The starting design was a 71-residue helical minibinder docked against a response regulator from Algihabitans, of which the sequence shown may be a single domain.

Target: MARILLIDDDDALREVLRLQLQRANHEVKEASDGRQVLEDPVAWIDWADLVITDLFMPERDGIETLCGLKQNCADLPIIVMSGGGRVQDVEDFLGYATQLGATQALQKPFSRAQLLSAVELALRDRPMRQAAVC

Starting design: SFSPEKYREKFRNAFSRPEYRKVAEKAFDEVAKRGVKSKKEFKNAMVAEVKRLFPSMELLQIKARVANALI

Co-folded model of the target and the binder:
């Protein structure tokens, strides 16, 4: 059981992922925009045990979202999702995202099993959480 | 030949804060004037020019934002 914040502007994919996570006995809060989350970190970030976010949302600054999440809670695990583009360009970008603090990366398309395995790994690697840190 | 103009809007979006956006637009205009001939050359020139115009931004952030804009 974990509280998962799911950020993706693709409504259809976000609903599929929410259902998969809920079926695995996780609580899910959804946002379509990382800015919404960063404007109210008490409501969104303090609630979450894990963030799953798409960094490739059109007309959005994915690195701003990632850096903002880490600034608000350094110990928060973050799984980044990717899709589109040439494989090498996406791999280069995900490498930088990991150096900036992303915990795991999921390259689309991914299976339900890959999603749930990434969640388990991210939660296992989580540093001990203290309320004062977040 | 390589045309950087198709990436102009992606760079604006990848550097979204107003102060970042001004730097990215200025860097874009300067690099585009040079007549770079490939995506790789354009990427490297943009990283260098953004770092020159905004020295306080960490190089890793610049690289990540430039990489994102070129996808």
């Amino acid at each position: 059981m974990a509280r998962i914040l799911l950020i993706d502007d693709d409504d259809a994919l976000r609903e599929v992922l929410r259902l998969q996570l809920q079926r695995a006995n996780h609580e899910v809060k959804e946002a379509s925009d990382g800015r919404q989350v960063l404007e109210d970190p008490v409501a969104w970030i303090d609630w979450a045990d894990l963030v799953i976010t798409d960094l490739f949302m059109p007309e959005r600054d994915g690195i701003e979202t990632l850096c903002g999440l880490k600034q608000n809670c350094a110990d928060l695990p973050i799984i980044v999702m990717s899709g589109g583009g040439r494989v090498q360009d996406v791999e280069d970008f995900l490498g930088y995202a990991t150096q900036l603090g992303a915990t795991q990366a999921l390259q689309k398309p991914f299976s339900r099993a890959q999603l749930l395995s990434a969640v388990e790994l991210a939660l296992r690697d989580r540093p001990m959480r203290q309320a004062a840190v977040c | 030949s390589f045309s950087p103009e198709k990436y102009r809007e992606k760079f604006r979006n990848a550097f979204s804060r107003p102060e970042y956006r001004k730097v990215a637009e200025k860097a874009f205009d300067e690099v585009a004037k040079r007549g770079v001939k490939s995506k790789k050359e354009f990427k490297n020139a943009m990283v260098a020019e953004v770092k020159r115009l905004f020295p306080s931004m960490e190089l890793l952030q610049i690289k990540a934002r430039v990489a994102n804009a070129l996808i």

The binder's fourth helix supplied most of the interface. Its Leu60, Lys63, Ala64 and Ala67 gathered around target Tyr96, its Asn68 lay against target Phe93, and the terminal Ile71 met a largely hydrophobic patch nearby. Binder Ser16, Arg17 and Arg65 engaged the target's acidic Asp61 and Glu64, and binder Lys39 paired with target Asp89. All structures and effects on binding were computed, not measured by experiment. Each variant was compared with the working design, meaning the best design up to that point.

The L60Y and K63L variant, set against the starting design, was predicted to bind about equally well and was not kept. Binder Tyr60 covered target Tyr96, Gln99 and Leu100 as leucine had, and binder Leu63 took over the lysine's contact with target Tyr96. This suggested that position 63 contributed through its aliphatic carbons more than its charge.

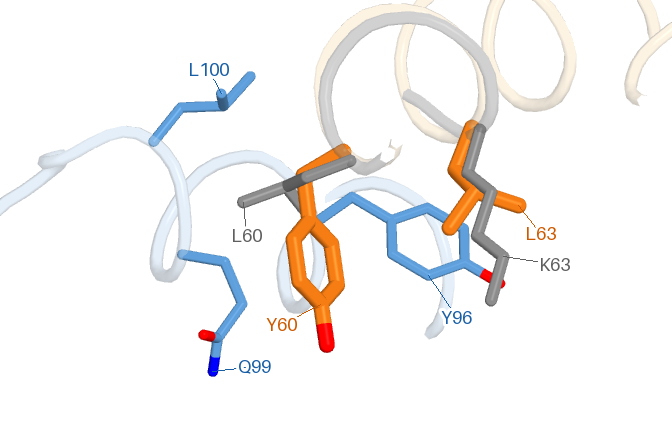
L60Y and K63L beside target Tyr96, Gln99 and Leu100, with old side chains in gray, new ones in orange and target residues in blue. Dashes in these pictures mark polar contacts in a single prediction; a bond that most other predictions lack is treated as absent in the text.

When F15N was modeled, the complex was destabilized. Binder Phe15 had only grazed target Asp61, and asparagine made similarly faint contacts with target Pro58, Arg60 and Asp61. Nearby, binder Asn13 left target Glu59, and binder Ser16 lost its hydrogen bonding to target Asp61. The phenyl ring may have supported the shape of this whole binder segment.

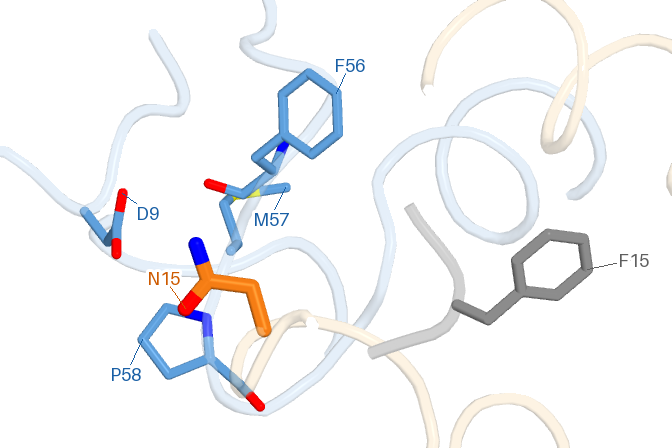
F15N near target Phe56, Met57 and Pro58, with the old binder laid onto the new pose.

The replacements R17H and R65Q were made together, and the predicted outcome was a steep decline in binding. Binder Arg17 had formed a salt bridge with target Glu64, and binder Arg65 with target Asp61 and Glu64. The variant could not be placed reliably, plausibly because this acidic patch was left without a positive partner.

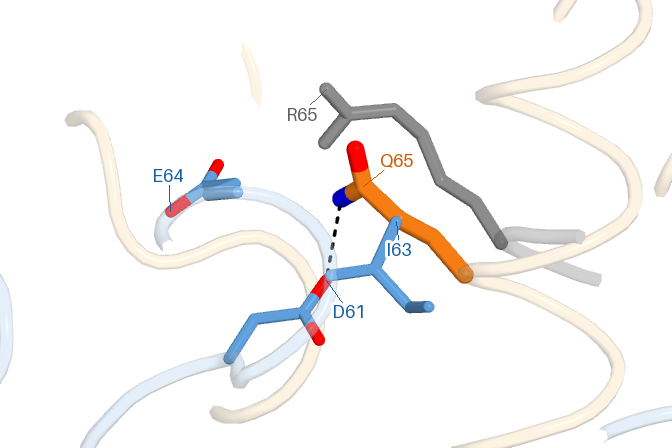
R65Q with target Asp61, Ile63 and Glu64.

With K63Q and I71Q, the binder ranked below the working design in predicted binding. Binder Gln63 still lay against target Tyr96. Binder Ile71 had touched target Phe56, Asp89, Val90 and Phe93, whereas glutamine retained only the phenylalanines. A polar amide probably suited this hydrophobic patch poorly, although either replacement could have contributed.

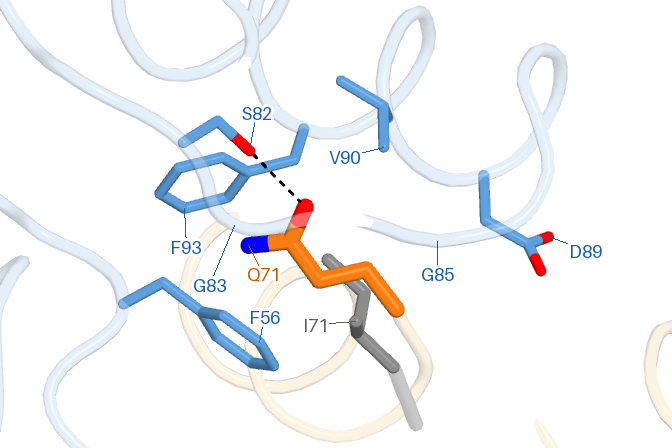
I71Q among target Phe56, Asp89, Val90 and Phe93.

The K63F and A64V variant was predicted to be a far weaker binder than the working design. Both original residues had rested against target Tyr96, with binder Ala64 also meeting target Ile63. No dependable binding arrangement emerged, so crowding by the rigid ring or the branched valine remained only a possible explanation.

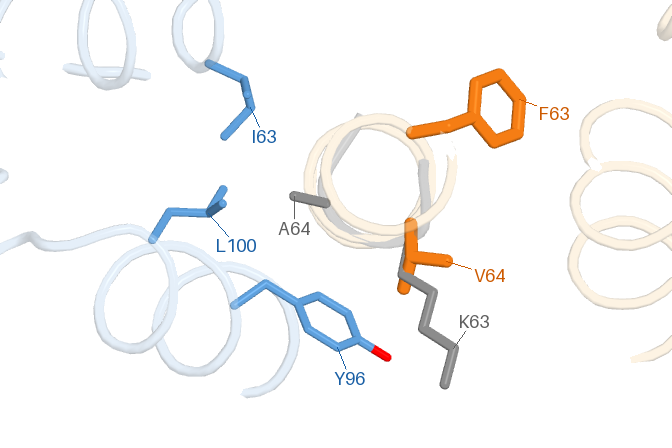
K63F and A64V, laid onto the earlier design's pose, beside target Ile63, Tyr96 and Leu100.

When V36P and I71L were modeled, the stability of the complex was essentially unaffected, and the starting design was retained. Binder position 36 made no lasting target contact as either valine or proline. Binder Leu71, equal to isoleucine in size and similarly hydrophobic, preserved the contacts with target Phe56, Asp89, Val90 and Phe93.

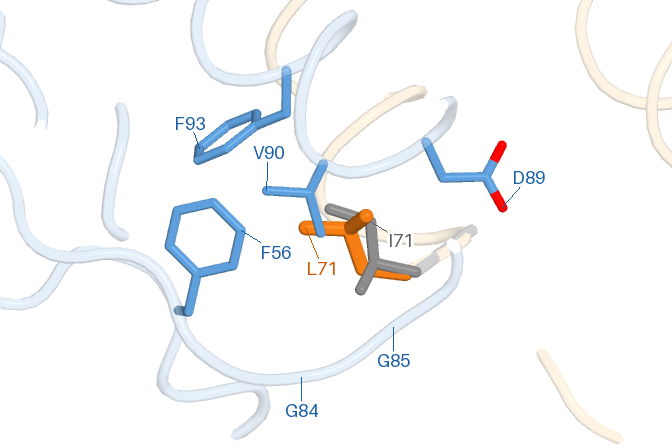
I71L beside target Phe56, Asp89, Val90 and Phe93.

The binder next received K40E and N68Q, and the predicted outcome was an improvement. Binder Gln68 kept the asparagine's contact with target Phe93 and added hydrogen bonds to the target backbone at Leu55 and Gly62, presumably reached through its extra methylene. Binder position 40 had no persistent target contact before or after, making N68Q the likelier cause, though it was not tested alone. This variant became the working design.

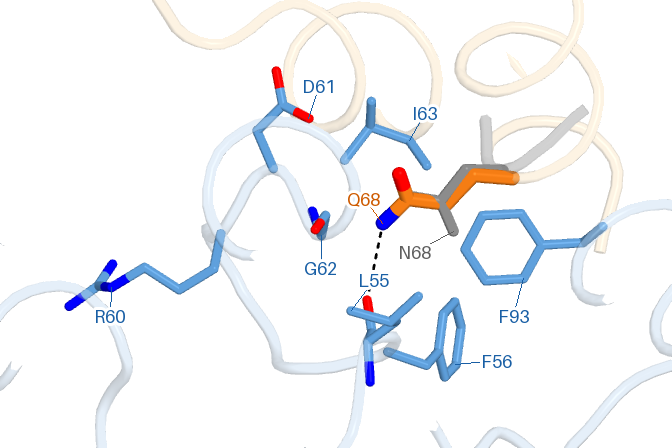
N68Q with target Leu55, Gly62 and Phe93.

With R17Q and Y20L, the binder was expected to rank alongside the working design, which stayed in place. Binder Gln17 exchanged the salt bridge to target Glu64 for a hydrogen bond, suggesting that a neutral donor sufficed while binder Arg65 supplied the charge. Binder position 20 remained peripheral, brushing target Glu64 as tyrosine and target Asp61 as leucine.

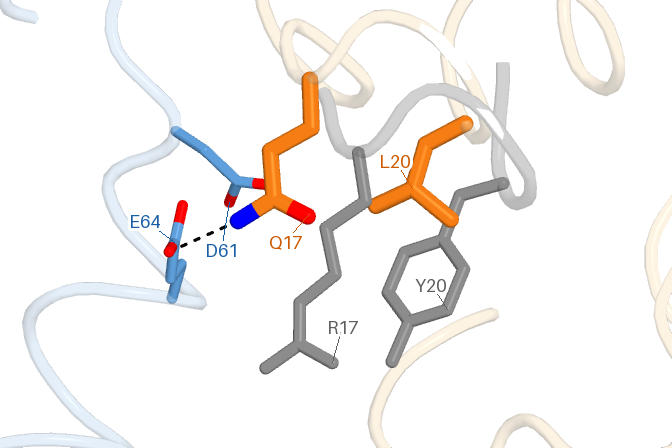
R17Q and Y20L near target Asp61 and Glu64.

The K39T and L60A variant was computed to bind much more weakly than the working design. Binder Thr39 lost the salt bridge to target Asp89. Binder Ala60 reached only target Gln99, giving up the leucine's contacts with target Tyr96 and Leu100. The missing charge pair, the reduced hydrophobic coverage or both could account for the decline.

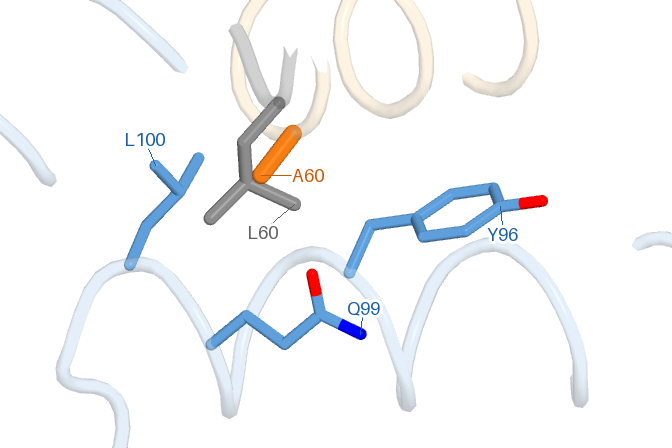
L60A facing target Tyr96, Gln99 and Leu100.

When I71V was modeled, the complex was about as stable as before, and the replacement was not adopted. The shorter valine stayed against target Phe56, Asp89 and Val90 but no longer reached target Phe93. Binder Gln68 shifted a hydrogen bond from the backbone of target Leu55 to that of Ile63. A slightly smaller aliphatic residue thus appeared adequate at the binder's terminus.

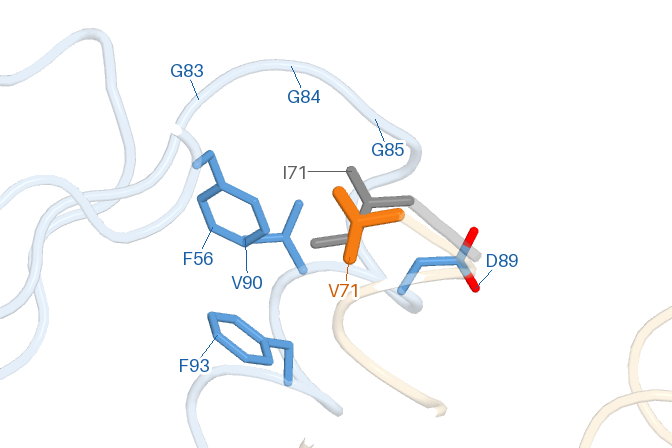
I71V among target Phe56, Asp89, Val90 and Phe93.

K39N and R65M were introduced together, and predicted binding fell sharply. Binder Lys39 had paired with target Asp89, and binder Arg65 with target Asp61 and Glu64 while leaning on target Ile63. The variant had no trustworthy placement. Methionine can mimic arginine's hydrocarbon stem, but neither new residue carries a charge, so lost salt bridges were a likely cause.

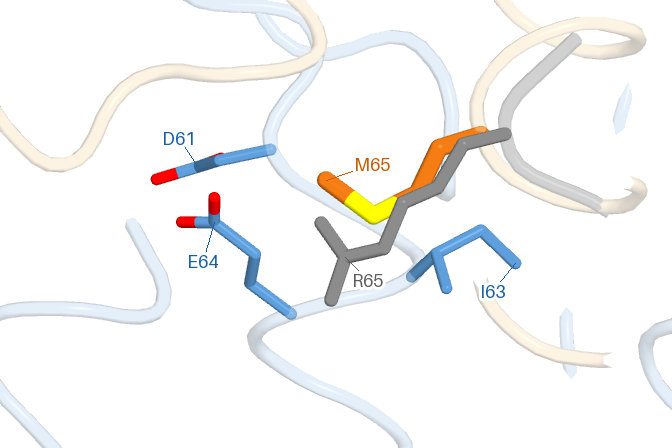
R65M with target Asp61, Ile63 and Glu64.

With Q61T and L70K, the binder was predicted to rank far below the working design. Binder Gln61 had only skimmed target Cys67 and Leu100, as had binder Leu70 with target Asp89, and the variant's position was uncertain. These marginal contacts did not explain the result. Threonine's low helix propensity or the loss of a hydrophobic leucine might have disturbed the binder's fold.

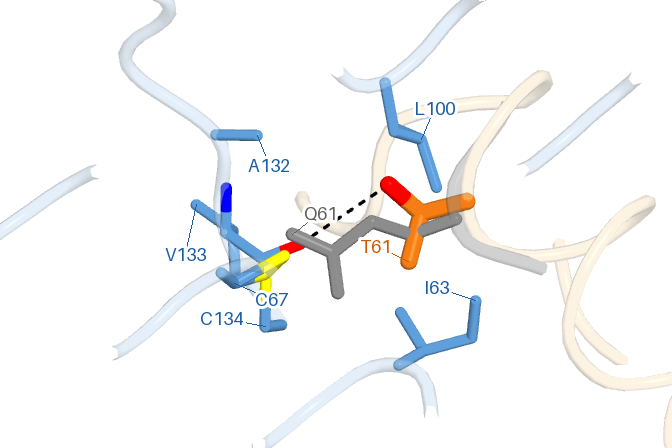
Q61T near target Ile63, Cys67 and Leu100.

The A14Y and S16N variant was predicted to be roughly equivalent to the working design and was set aside. Binder Asn16 stayed against target Asp61 without the serine's hydrogen bonds. Binder Tyr14 reached target Phe56, whereas alanine had only glanced off target Asp61. Either the new aromatic contact offset the loss, or those hydrogen bonds contributed little.

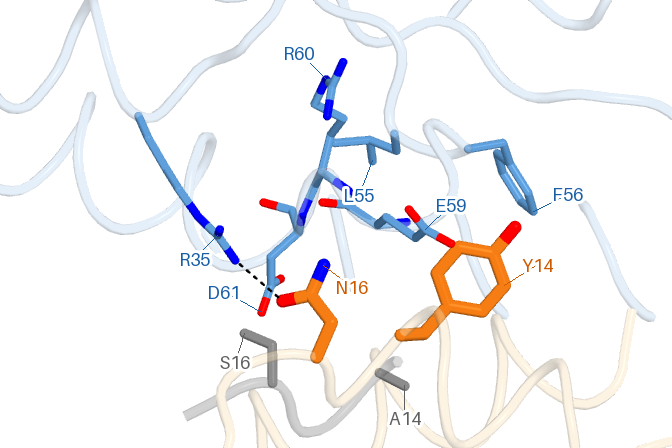
A14Y and S16N with target Phe56 and Asp61.

When I71L was modeled alone, the complex was stabilized, and this variant became the working design. Leucine met target Phe56, Asp89, Val90 and Phe93 just as isoleucine had. Binder Gln68, however, settled against target Ile63 and hydrogen-bonded to its backbone instead of that of target Leu55. The same bond switch had brought no gain with valine, so leucine's shape may have mattered more. The earlier neutral result with I71L could have reflected the accompanying V36P or the absence of K40E and N68Q.

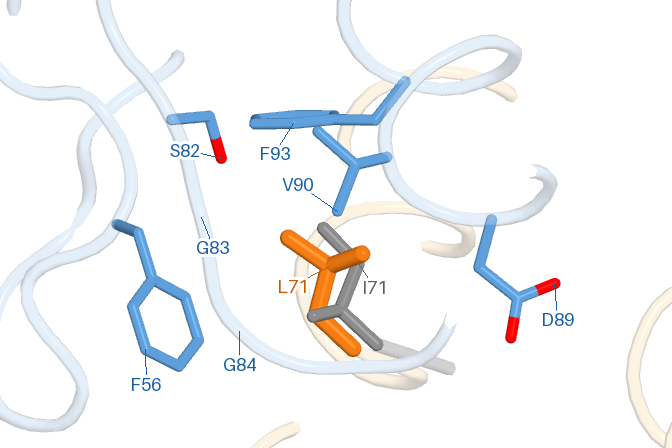
I71L surrounded by target Phe56, Asp89, Val90 and Phe93.

The replacements Q61K and L71F produced a large decline in predicted binding. Binder Lys61 kept the glutamine's contact with target Cys67 and added target Leu100. Binder Phe71 left target Phe93 and extended toward the target's Gly83 to Gly85 loop, while binder Gln68 withdrew from target Ile63. The ring may have been too bulky for the site, or the lysine poorly suited to nonpolar neighbors.

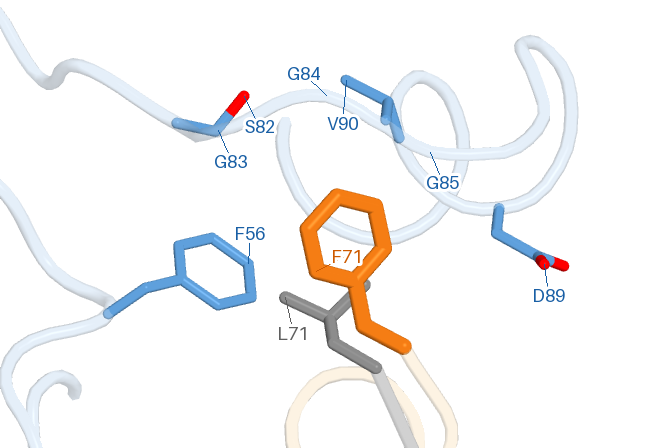
L71F beside target Phe56, Gly83, Gly84, Gly85 and Val90.

With A64Q and L71F, the binder ranked far below the working design in computed binding. Binder Ala64 had nestled against target Ile63 and Tyr96, and binder Leu71 against the patch around target Phe56 and Val90. No reliable complex was obtained. Both replacements added bulk at apparently snug sites, but their effects could not be separated.

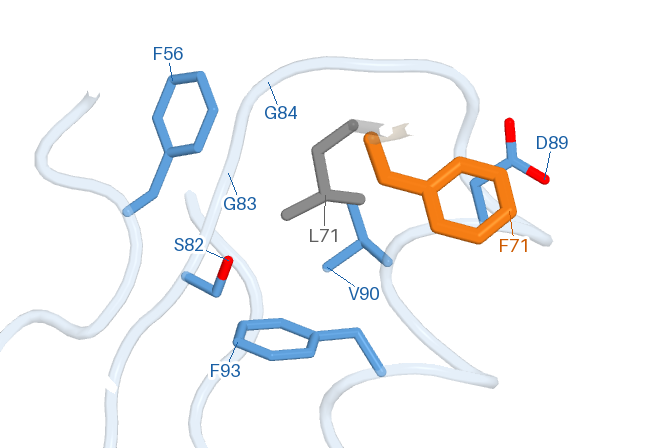
L71F, laid onto the earlier design's pose, among target Phe56, Val90 and Phe93.

The S3M and N13V variant was predicted to be a stronger binder than the working design, and both replacements were carried forward. Binder Val13 gave up the asparagine's hydrogen bond to the backbone of target Pro58, kept the contact with target Glu59 and added target Arg60, perhaps fitting against their nonpolar portions. Binder position 3 made no sustained target contact in either form, which pointed to N13V without isolating it.

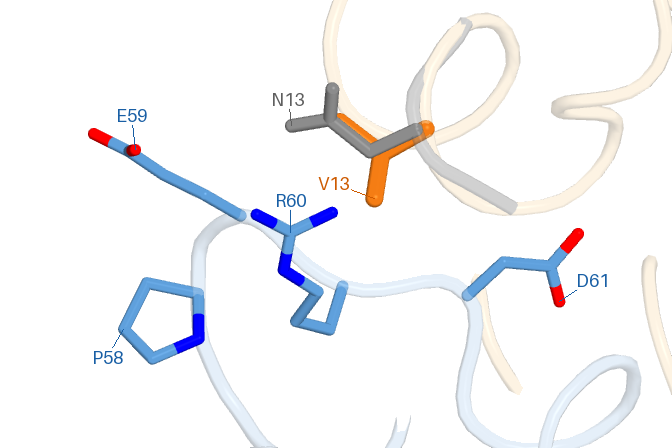
N13V beside target Pro58, Glu59 and Arg60.

When K63F was modeled alone, the complex was strongly destabilized. Binder Lys63 had lain against target Tyr96, but the variant could not be positioned with confidence. Because leucine and glutamine had both preserved that contact, the rigid ring seemed a likelier cause than the lost charge. K63F might therefore also have accounted for the decline seen when it accompanied A64V.

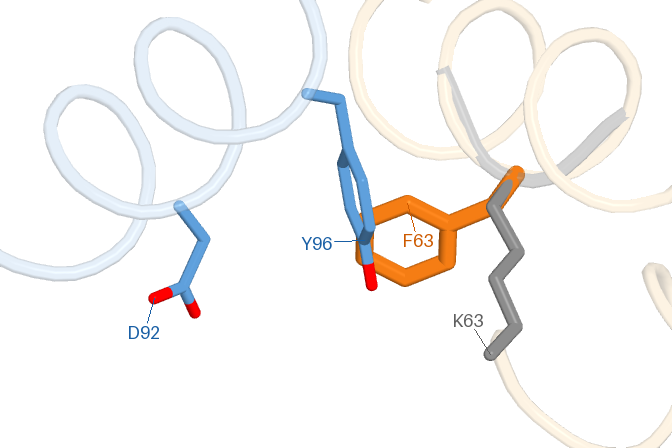
K63F, laid onto the earlier design's pose, near target Asp92 and Tyr96.

The best design overall carried S3M, N13V, K40E, N68Q and I71L. It was predicted to bind far better than the starting design, with a confidently modeled interface.

Final design: SFMPEKYREKFRVAFSRPEYRKVAEKAFDEVAKRGVKSKEEFKNAMVAEVKRLFPSMELLQIKARVAQALL

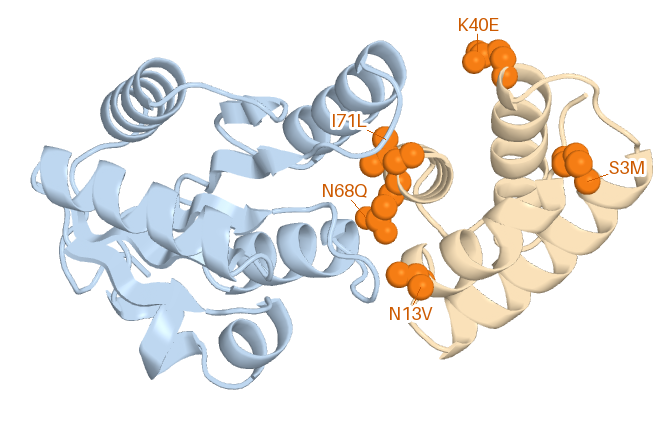
The final complex, with the target in pale blue, the binder in pale orange and side chains that differ from the start as orange spheres.

Taken together, the predictions favored a binder that met the target's acidic residues with positive charge and its hydrophobic surface with aliphatic side chains. Binder Arg65 served target Asp61 and Glu64, and binder Lys39 served target Asp89, whereas binder position 17 tolerated a neutral hydrogen-bond donor. Around target Tyr96, the favored binder had leucine or tyrosine at 60, lysine or leucine at 63, and retained its alanines at 64 and 67. The predicted gains came with binder Gln68 reaching the target backbone near Gly62, binder Leu71 filling the patch of target Phe56, Val90 and Phe93, and binder Val13 resting on target Glu59 and Arg60.

The clearest replacements to avoid in the binder were K63F and F15N, each of which lowered predicted binding alone. On the evidence of paired replacements only, the predictions also disfavored neutralizing Arg65 or Lys39, shortening Leu60, enlarging Ala64, altering Gln61 or Leu70, and placing a polar or aromatic side chain at position 71.